A surface that sets positive charges beside exposed hydrophobic side chains asks a binder to pair the former while covering the latter. The target here, a DUF4158 domain-containing protein from Cyanophyceae, offers such a site, and the binder is an antibody Fv with a heavy chain (HC) and a light chain (LC). All structures and binding outcomes below are computed, and none has been measured.

Target sequence: MVKPPQSTEELVENWTLVPQELERVLRKVGAGQIGFAILLKYFQMMARFPDSNTEIPETVIIYIASQLKSDPSLYSQYNCYCRRY

Starting design: VH: DVQLQESGPSLVKPSQTLSLTCSVTGDSIIFDDWSWIRKFPGNRLEYMGYVDLRGNTYYNPSLKSRISITRDTSKNQYYLDLNSVTTEDTATYYCANDDGEYWGQGTLVTVSA VL: DIVLTQSPATLSVTPGNSVSLSCRASQSISTLLHWYQQKSHESPRLLIKAASTRLSGIPSRFSGSGSGTDFTLSINSVETEDFGMYFCQQILSDSRTFGGGTKLEIK

The predicted pose of the binder on its target:
Amino acid sequence: MVKPPQSTEELVENWTLVPQELERVLRKVGAGQIGFAILLKYFQMMARFPDSNTEIPETVIIYIASQLKSDPSLYSQYNCYCRRY
Amino acid sequence: DVQLQESGPSLVKPSQTLSLTCSVTGDSIIFDDWSWIRKFPGNRLEYMGYVDLRGNTYYNPSLKSRISITRDTSKNQYYLDLNSVTTEDTATYYCANDDGEYWGQGTLVTVSA
Amino acid sequence: DIVLTQSPATLSVTPGNSVSLSCRASQSISTLLHWYQQKSHESPRLLIKAASTRLSGIPSRFSGSGSGTDFTLSINSVETEDFGMYFCQQILSDSRTFGGGTKLEIK
């Protein structure tokens, strides 16, 4: 489980989309942009993908969505993490 | 830049499994979602399915349990297996990233006795 | 499932004239629609993503519009290299459905 960011500095350091990453994310559309961005940054931190949507703090979802000028509620349409076999 | 190349047999007999490989160069496949699309005679496109960056898949219901899409990130390749083929599976098969920006050149697969 | 209906099936045009191609979705897909061009013996080429965003390198004579169920690809002053097939694709659902296509041909 990734620890919730304790400061704005920690949030920015770990969850900011750099230009190359933003380019990859913007190729996606709709909920795919937020979902893909979170998976990309999570993998950079953890070297694995999250097992459930509860691993992603709401503050992170909001921060990612703000960078994409997108509604953070769209993330719920992407998160099918619970379908592990 | 990013290039995709389909490879596999051009002729497959009915009831056999059609197996294709997409080789990707210029980027790592872990950083995108990857799809298979086919074009039938008569210019109809059919989306077959994708594998996402986590390795999860979606399959077109019309292909039901006949289709499998897998990947090997160490070889930077992903694959299509289509079981129990018939002559109706004759088509040009394309690999593409799921965003539609990068496509292979396509490979014609004929299913014939 | 989401059905995309493209019209007309064939569109004959003299180069220099402008045309509009229609794609209609069986349910609202917001702006989640792509337009592709496919010329003979070539792979599909993405022209417009998300209804209206033209990709880099696509001539400005191509434009897309629409949202919900009705979408239009416009080609101002058709050039001879524009002849071929045009497909729309919905990207709202995982089925990623293609339309049946419009063939753009010389008059």
């Amino acid at each position: 489980m990734v620890k919730p960011p304790q400061s704005t500095e920690e949030l920015v350091e770990n969850w900011t989309l750099v230009p190359q990453e933003l380019e990859r994310v913007l190729r996606k559309v709709g909920a795919g942009q937020i979902g893909f961005a979170i998976l990309l940054k999570y993998f950079q931190m953890m070297a694995r993908f999250p097992d459930s949507n509860t691993e992603i703090p709401e503050t992170v979802i909001i921060y990612i969505a703000s960078q994409l000028k997108s509604d953070p509620s769209l993330y719920s349409q992407y998160n099918c993490y619970c379908r592990r076999y | 830049d990013v290039q995709l190349q389909e490879s596999g047999p051009s002729l497959v007999k009915p009831s056999q499994t059609l197996s294709l490989t997409c080789s990707v160069t210029g980027d790592s496949i872990i950083f995108d979602d990857w799809s298979w699309i086919r074009k039938f005679p008569g210019n109809r496109l059919e989306y077959m399915g994708y594998v996402d960056l986590r390795g999860n898949t979606y399959y077109n219901p019309s292909l039901k349990s006949r289709i499998s899409i897998t990947r090997d990130t160490s070889k930077n390749q992903y694959y299509l297996d289509l079981n129990s083929v018939t002559t109706e599976d004759t088509a040009t098969y394309y690999c593409a990233n799921d965003d539609g920006e990068y496509w292979g050149q396509g490979t014609l697969v004929t299913v014939s006795a | 499932d989401i059905v995309l209906t493209q019209s007309p099936a064939t569109l004959s045009v003299t180069p220099g004239n402008s045309v509009s191609l229609s794609c209609r979705a069986s349910q609202s897909i917001s702006t989640l629609l792509h337009w592709y061009q496919q010329k003979s013996h070539e792979s599909p080429r993405l022209l417009i993503k998300a209804a209206s965003t033209r990709l880099s390198g696509i001539p400005s004579r191509f434009s897309g519009s629409g949202s919900g169920t009705d979408f239009t690809l416009s080609i101002n002053s058709v050039e001879t290299e524009d002849f071929g097939m045009y497909f729309c694709q919905q990207i709202l659902s995982d089925s990623r459905t293609f339309g049946g296509g419009t063939k753009l041909e010389i008059k």

Numbering is sequential along each chain. The target's Arg24, Arg27 and Lys28 initially meet HC carboxylates, its Phe36, Leu39, Leu40, Phe43 and Phe49 meet CDR-H1 and CDR-H2, and its Val29 meets the LC. Each mutant is made from and compared with the working design, the best so far.

The first mutant combines HC Arg54→Tyr and HC Asp99→Glu. Arg54 lies against target Leu39 and Phe49, and Asp99 contacts target Arg27 and forms a salt bridge with Lys28. Predicted affinity decreases sharply, and no reliable complex emerges. A ring may fit poorly in place of the flexible arginine, or the longer acid may be misplaced.

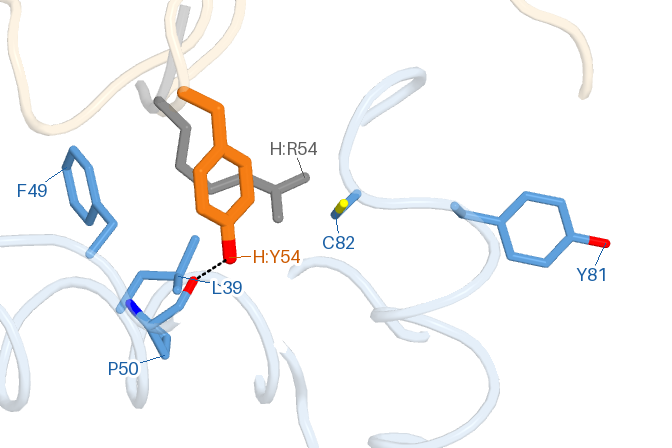
HC Arg54→Tyr near target Leu39 and Phe49, with the old side chain in gray, the new one in orange and target residues in blue. Here and below, any dashes link polar atoms that lie close in one sampled model; the discussion ignores those that don't recur across predictions.

HC Tyr102→Lys replaces a hydrogen-bond partner of target Arg27, while LC Ile91→Leu alters a contact with target Val29. The prediction is essentially unchanged, and the working design stays. Leu91 still meets Val29, Lys102 makes no stable contact, and the binder shifts, separating HC Asp99 from target Lys28. The tyrosine's hydrogen bond appears dispensable.

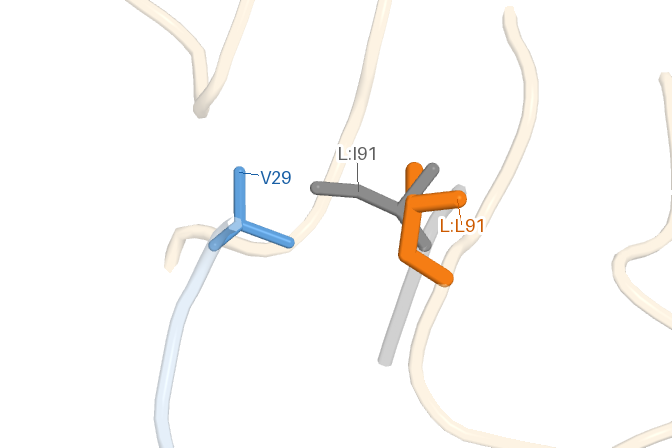
LC Ile91→Leu beside target Val29.

HC Phe31→Leu and HC Asp32→Leu change neighbors in CDR-H1, where Phe31 rests on target Arg24 and Leu40 and Asp32 pairs with target Lys28. This mutant is far less likely to bind, by the model, which cannot place it with confidence. Losing the ring, the charge or both could be responsible.

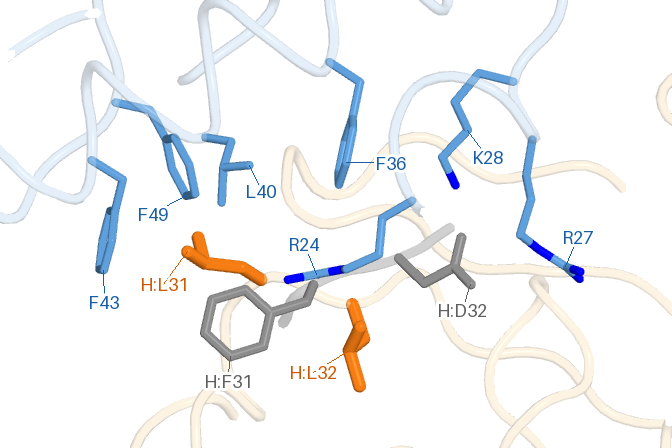
HC Phe31→Leu and Asp32→Leu near target Arg24, Lys28 and Leu40.

HC Arg54→Tyr, at the contact with target Leu39 and Phe49, is now joined by LC Ala50→Met, where the alanine only grazes target Val29. The pair comes out far behind in the prediction, without a dependable binding geometry. Tyr54 recurring in a poor mutant casts suspicion on it, though methionine could also crowd the interface.

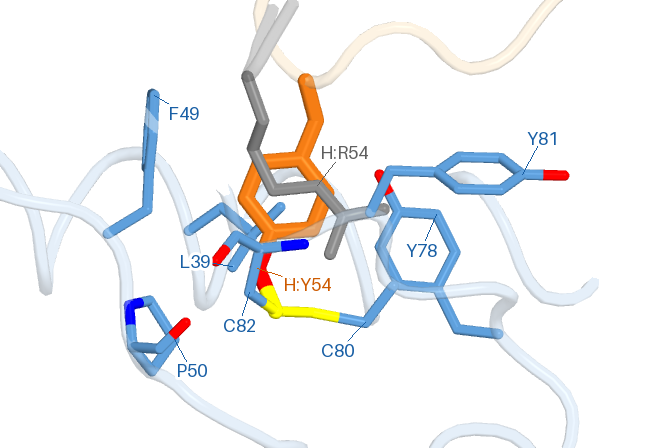
HC Arg54→Tyr near target Leu39, Phe49 and Tyr81.

HC Asp27→Trp replaces a salt-bridge partner of target Arg24, and HC Tyr102→Ala removes the group that hydrogen-bonds to target Arg27. The result is greatly inferior by the score, and its placement is uncertain. Since lysine is tolerated at 102, exchanging the acid for a bulky indole is the likelier cause.

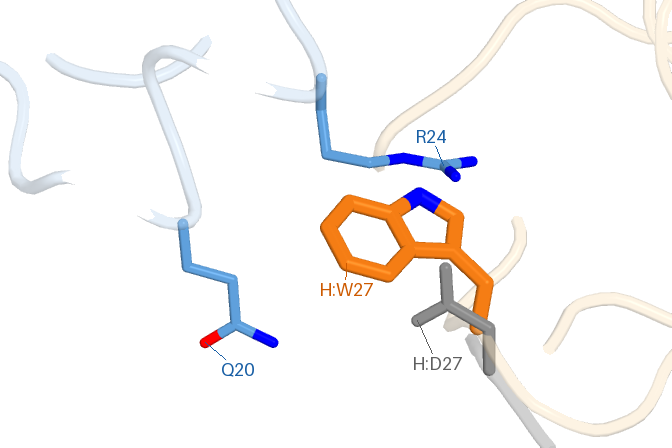
HC Asp27→Trp near target Gln20 and Arg24.

The next mutant carries HC Asp99→Ser, at the contact with target Arg27 and Lys28, and LC Leu32→Arg, at a contact with target Val29. Predicted affinity decreases steeply, and the model settles on no clear complex. Removing an acid while adding a base plausibly works against this positively charged surface.

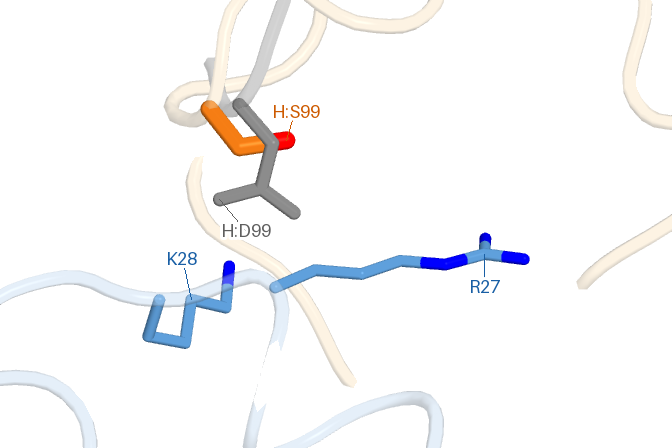
HC Asp99→Ser near target Arg27 and Lys28.

HC Arg54→Leu and LC Leu32→Val shorten side chains that touch target Leu39 and Phe49, and target Val29, respectively. By the model, the mutant is much less likely to bind and has no well-defined orientation. Both replacements are hydrophobic, so reach or the polar tip of Arg54 may be what is missing.

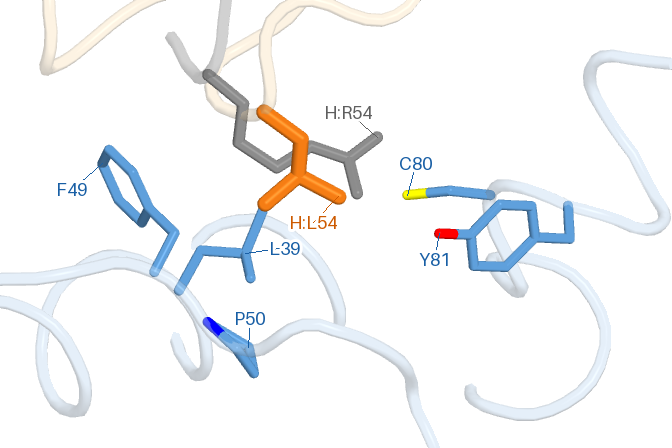
HC Arg54→Leu near target Leu39 and Phe49.

HC Leu53→Ile reshapes the residue lying on target Phe36, Leu39 and Phe49, and HC Glu101→Phe replaces a salt-bridge partner of target Arg27. The mutant comes out ahead in the prediction and becomes the working design. Ile53 keeps the same hydrophobic partners, and Phe101 lies against Arg27. An aromatic face can suit arginine through cation–π attraction, although either mutation could supply the gain.

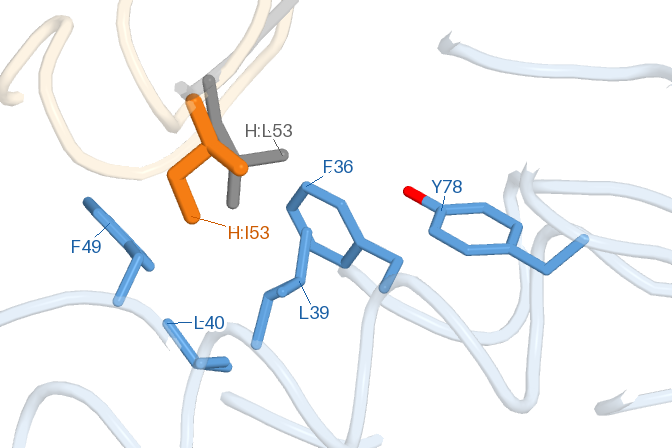
HC Leu53→Ile among target Phe36, Leu39, Leu40 and Phe49.

HC Asp33→Tyr takes an acid from target Lys28, while HC Phe101→Asp puts one in place of the ring on target Arg27. The mutant is far inferior by the score, with no trustworthy arrangement of the chains. Tyrosine may be too large at 33, or aspartate too short to serve at 101.

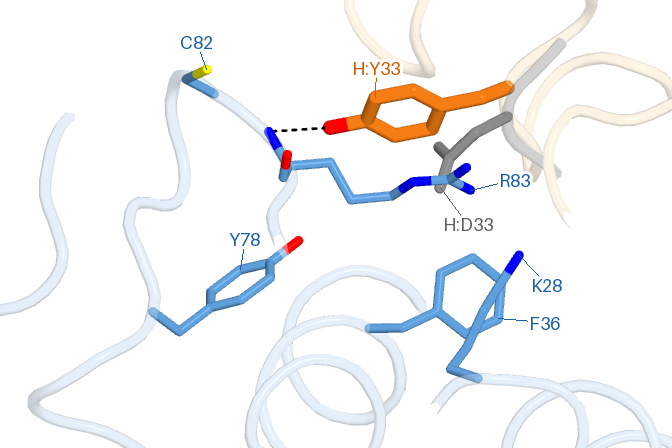
HC Asp33→Tyr near target Lys28 and Phe36.

HC Asp99→Gly, made alone, deletes a side chain that contacts target Arg27 and pairs with Lys28. Predicted affinity holds about level, and the mutation is not kept. Gly99 only brushes Arg27, and HC Asp32 loses Lys28, but HC Asp27 now pairs with Arg27 and HC Asp98 with Lys28. Nearby acids seem able to compensate, so loss of the Asp99 charge alone probably does not explain the serine mutant.

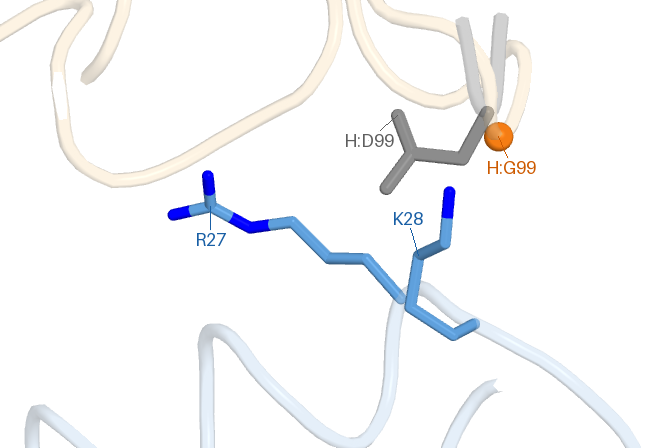
HC Asp99→Gly near target Arg27 and Lys28.

HC Phe31→Tyr adds a hydroxyl to the ring that rests on target Arg24 and Leu40. Predicted affinity increases, and the mutation is carried forward. Tyr31 keeps Arg24 but leaves Leu40, and HC Asp33 and Arg54 lose target Lys28 and Leu39, respectively. New hydrogen bonds join HC Arg54 to the backbone of target Cys80, and LC Lys49 to that of Lys28. The benefit may come from this resettling of the interface.

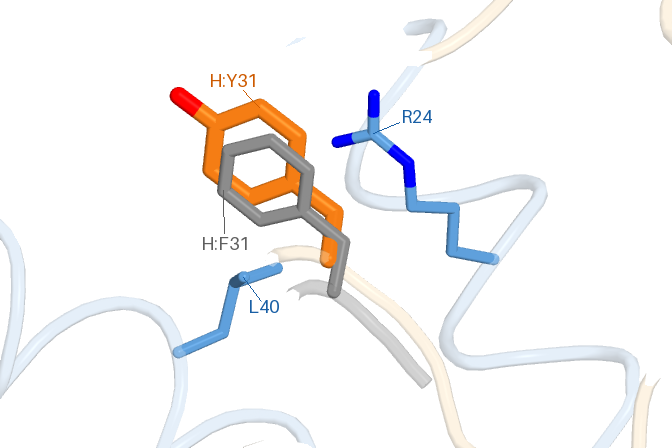
HC Phe31→Tyr near target Arg24 and Leu40.

HC Asp32→Arg reverses a charge now paired with target Arg27 and Lys28, and HC Asn97→Arg replaces a residue just within reach of Arg27. The mutant falls far behind in the prediction and yields no credible complex. Repulsion between the added arginines and the target's basic cluster is the likely reason.

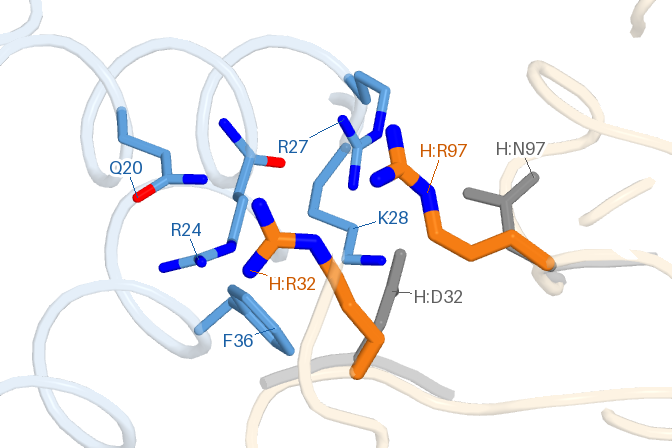
HC Asp32→Arg and Asn97→Arg, laid onto the earlier design's pose, near target Arg24, Arg27 and Lys28.

HC Ile30→Arg changes a residue that by now has no lasting target contact, and HC Asn97→Tyr changes one that skims target Arg27. This mutant is more likely to bind, by the model, and becomes the working design. Arg30 lies against target Phe43 and Tyr97 against Arg27, each matching an arginine with a ring, which may explain the gain. HC Asp32 also pairs with target Arg24, while HC Tyr31 leaves Arg24 and HC Asp99 sits less closely against Lys28.

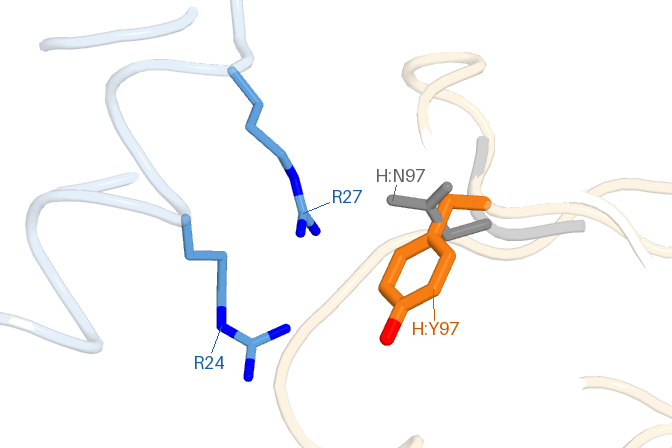
HC Asn97→Tyr near target Arg24 and Arg27.

HC Ile29→Val and HC Asp98→Glu are conservative changes to residues without persistent target contacts. The mutant is superior by the score, and both mutations are retained. Neither new side chain engages the target steadily. LC Lys49 gains a hydrogen bond to the backbone of target Arg27, and LC Leu32 leaves Val29. The contacts do not clearly explain the improvement.

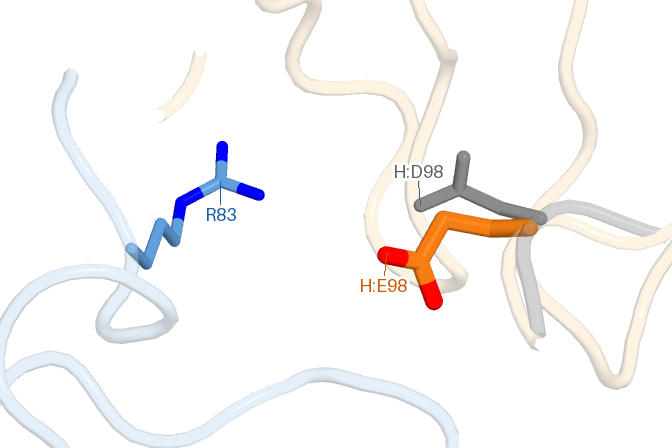
HC Asp98→Glu with target Arg83.

HC Asp27→Gln and HC Phe101→Gln put neutral amides in place of the acid paired with target Arg24 and the ring on target Arg27. Predicted affinity decreases greatly. Gln27 hardly reaches Arg24, though Gln101 still contacts Arg27. LC Lys49 loses its hydrogen bonds to the backbone of target Arg27 and Lys28, while HC Asp33 regains its salt bridge with Lys28. Amides probably substitute poorly for the charge, the ring or both.

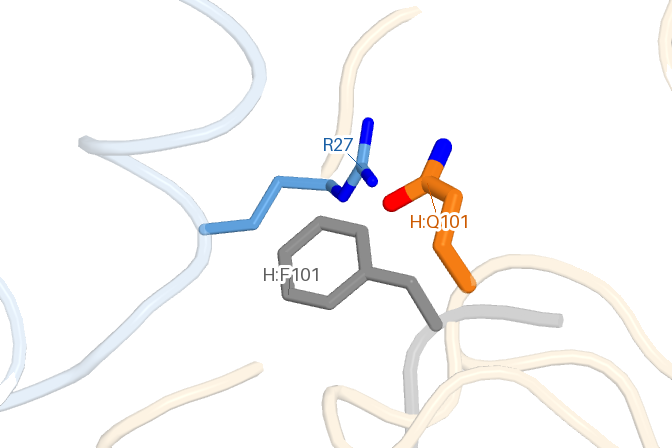
HC Phe101→Gln beside target Arg27.

LC Leu92→Tyr enlarges a CDR-L3 residue that has no regular contact with the target. The mutant comes out about even in the prediction and is not adopted. Tyr92 makes only glancing contact with target Tyr81, and HC Tyr58 meets target Tyr85. These contacts may be too peripheral to matter.

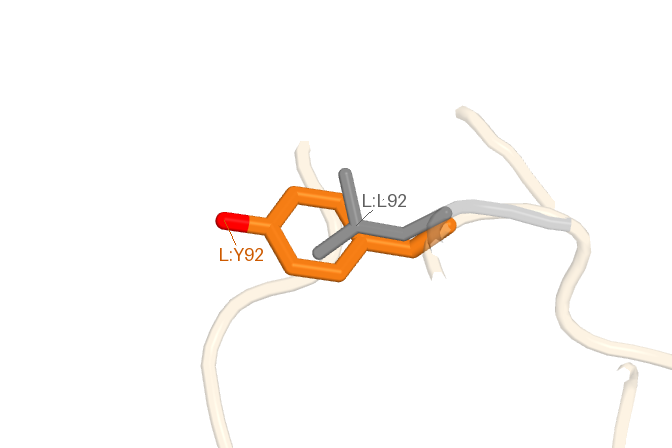
LC Leu92→Tyr, with no target residue close enough to be drawn.

HC Ile53→Arg changes the residue now lying among target Phe36, Leu39, Leu40 and Phe49, and HC Phe101→Leu changes the ring on target Arg27. By the model, binding is far less likely, and no consistent complex forms. Burying a charge in the hydrophobic patch is probably costly, and losing the ring may add to the penalty.

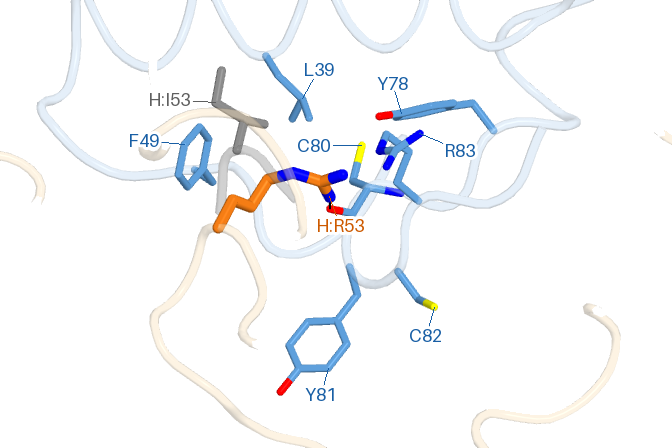
HC Ile53→Arg near target Leu39 and Phe49.

The best design overall carries HC Ile29→Val, Ile30→Arg, Phe31→Tyr, Leu53→Ile, Asn97→Tyr, Asp98→Glu and Glu101→Phe, with the LC unchanged. It comes out far ahead of the start in the prediction, and its interface is modelled with confidence.

Final design: VH: DVQLQESGPSLVKPSQTLSLTCSVTGDSVRYDDWSWIRKFPGNRLEYMGYVDIRGNTYYNPSLKSRISITRDTSKNQYYLDLNSVTTEDTATYYCAYEDGFYWGQGTLVTVSA VL: DIVLTQSPATLSVTPGNSVSLSCRASQSISTLLHWYQQKSHESPRLLIKAASTRLSGIPSRFSGSGSGTDFTLSINSVETEDFGMYFCQQILSDSRTFGGGTKLEIK

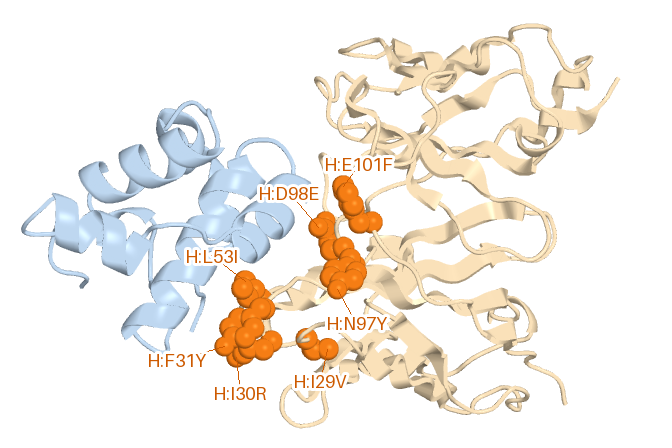
The whole final complex, with the target in pale blue, the binder in pale orange and side chains that differ from the start as orange spheres.

For the target's basic cluster, the predictions favor a mixture of acids and aromatic rings. HC Asp27 pairs with Arg24, HC Asp32 with Arg24, Arg27 and Lys28, and the more replaceable HC Asp99 with Arg27 and Lys28, while HC Tyr97 and Phe101 lie against Arg27. For the hydrophobic patch, they favor a branched aliphatic residue at HC 53 and tyrosine at HC 31, which in the final complex touches target Leu40 and Phe43. Arginine suits the edges, with HC Arg30 on target Phe43 and HC Arg54 spanning target Leu39, Phe49 and the backbone of Tyr81 and Cys82. LC Lys49 hydrogen-bonds to the target backbone from Leu26 to Lys28, and nonpolar LC Ala50 and Ile91 cover target Val29.

The predictions disfavor mutants that lose the acid at HC 27 or 32, replace HC Arg54 or Phe101, or put arginine at HC 53, HC 97 or LC 32. Each of these warnings rests on paired mutations, so the cost at any single position remains an inference.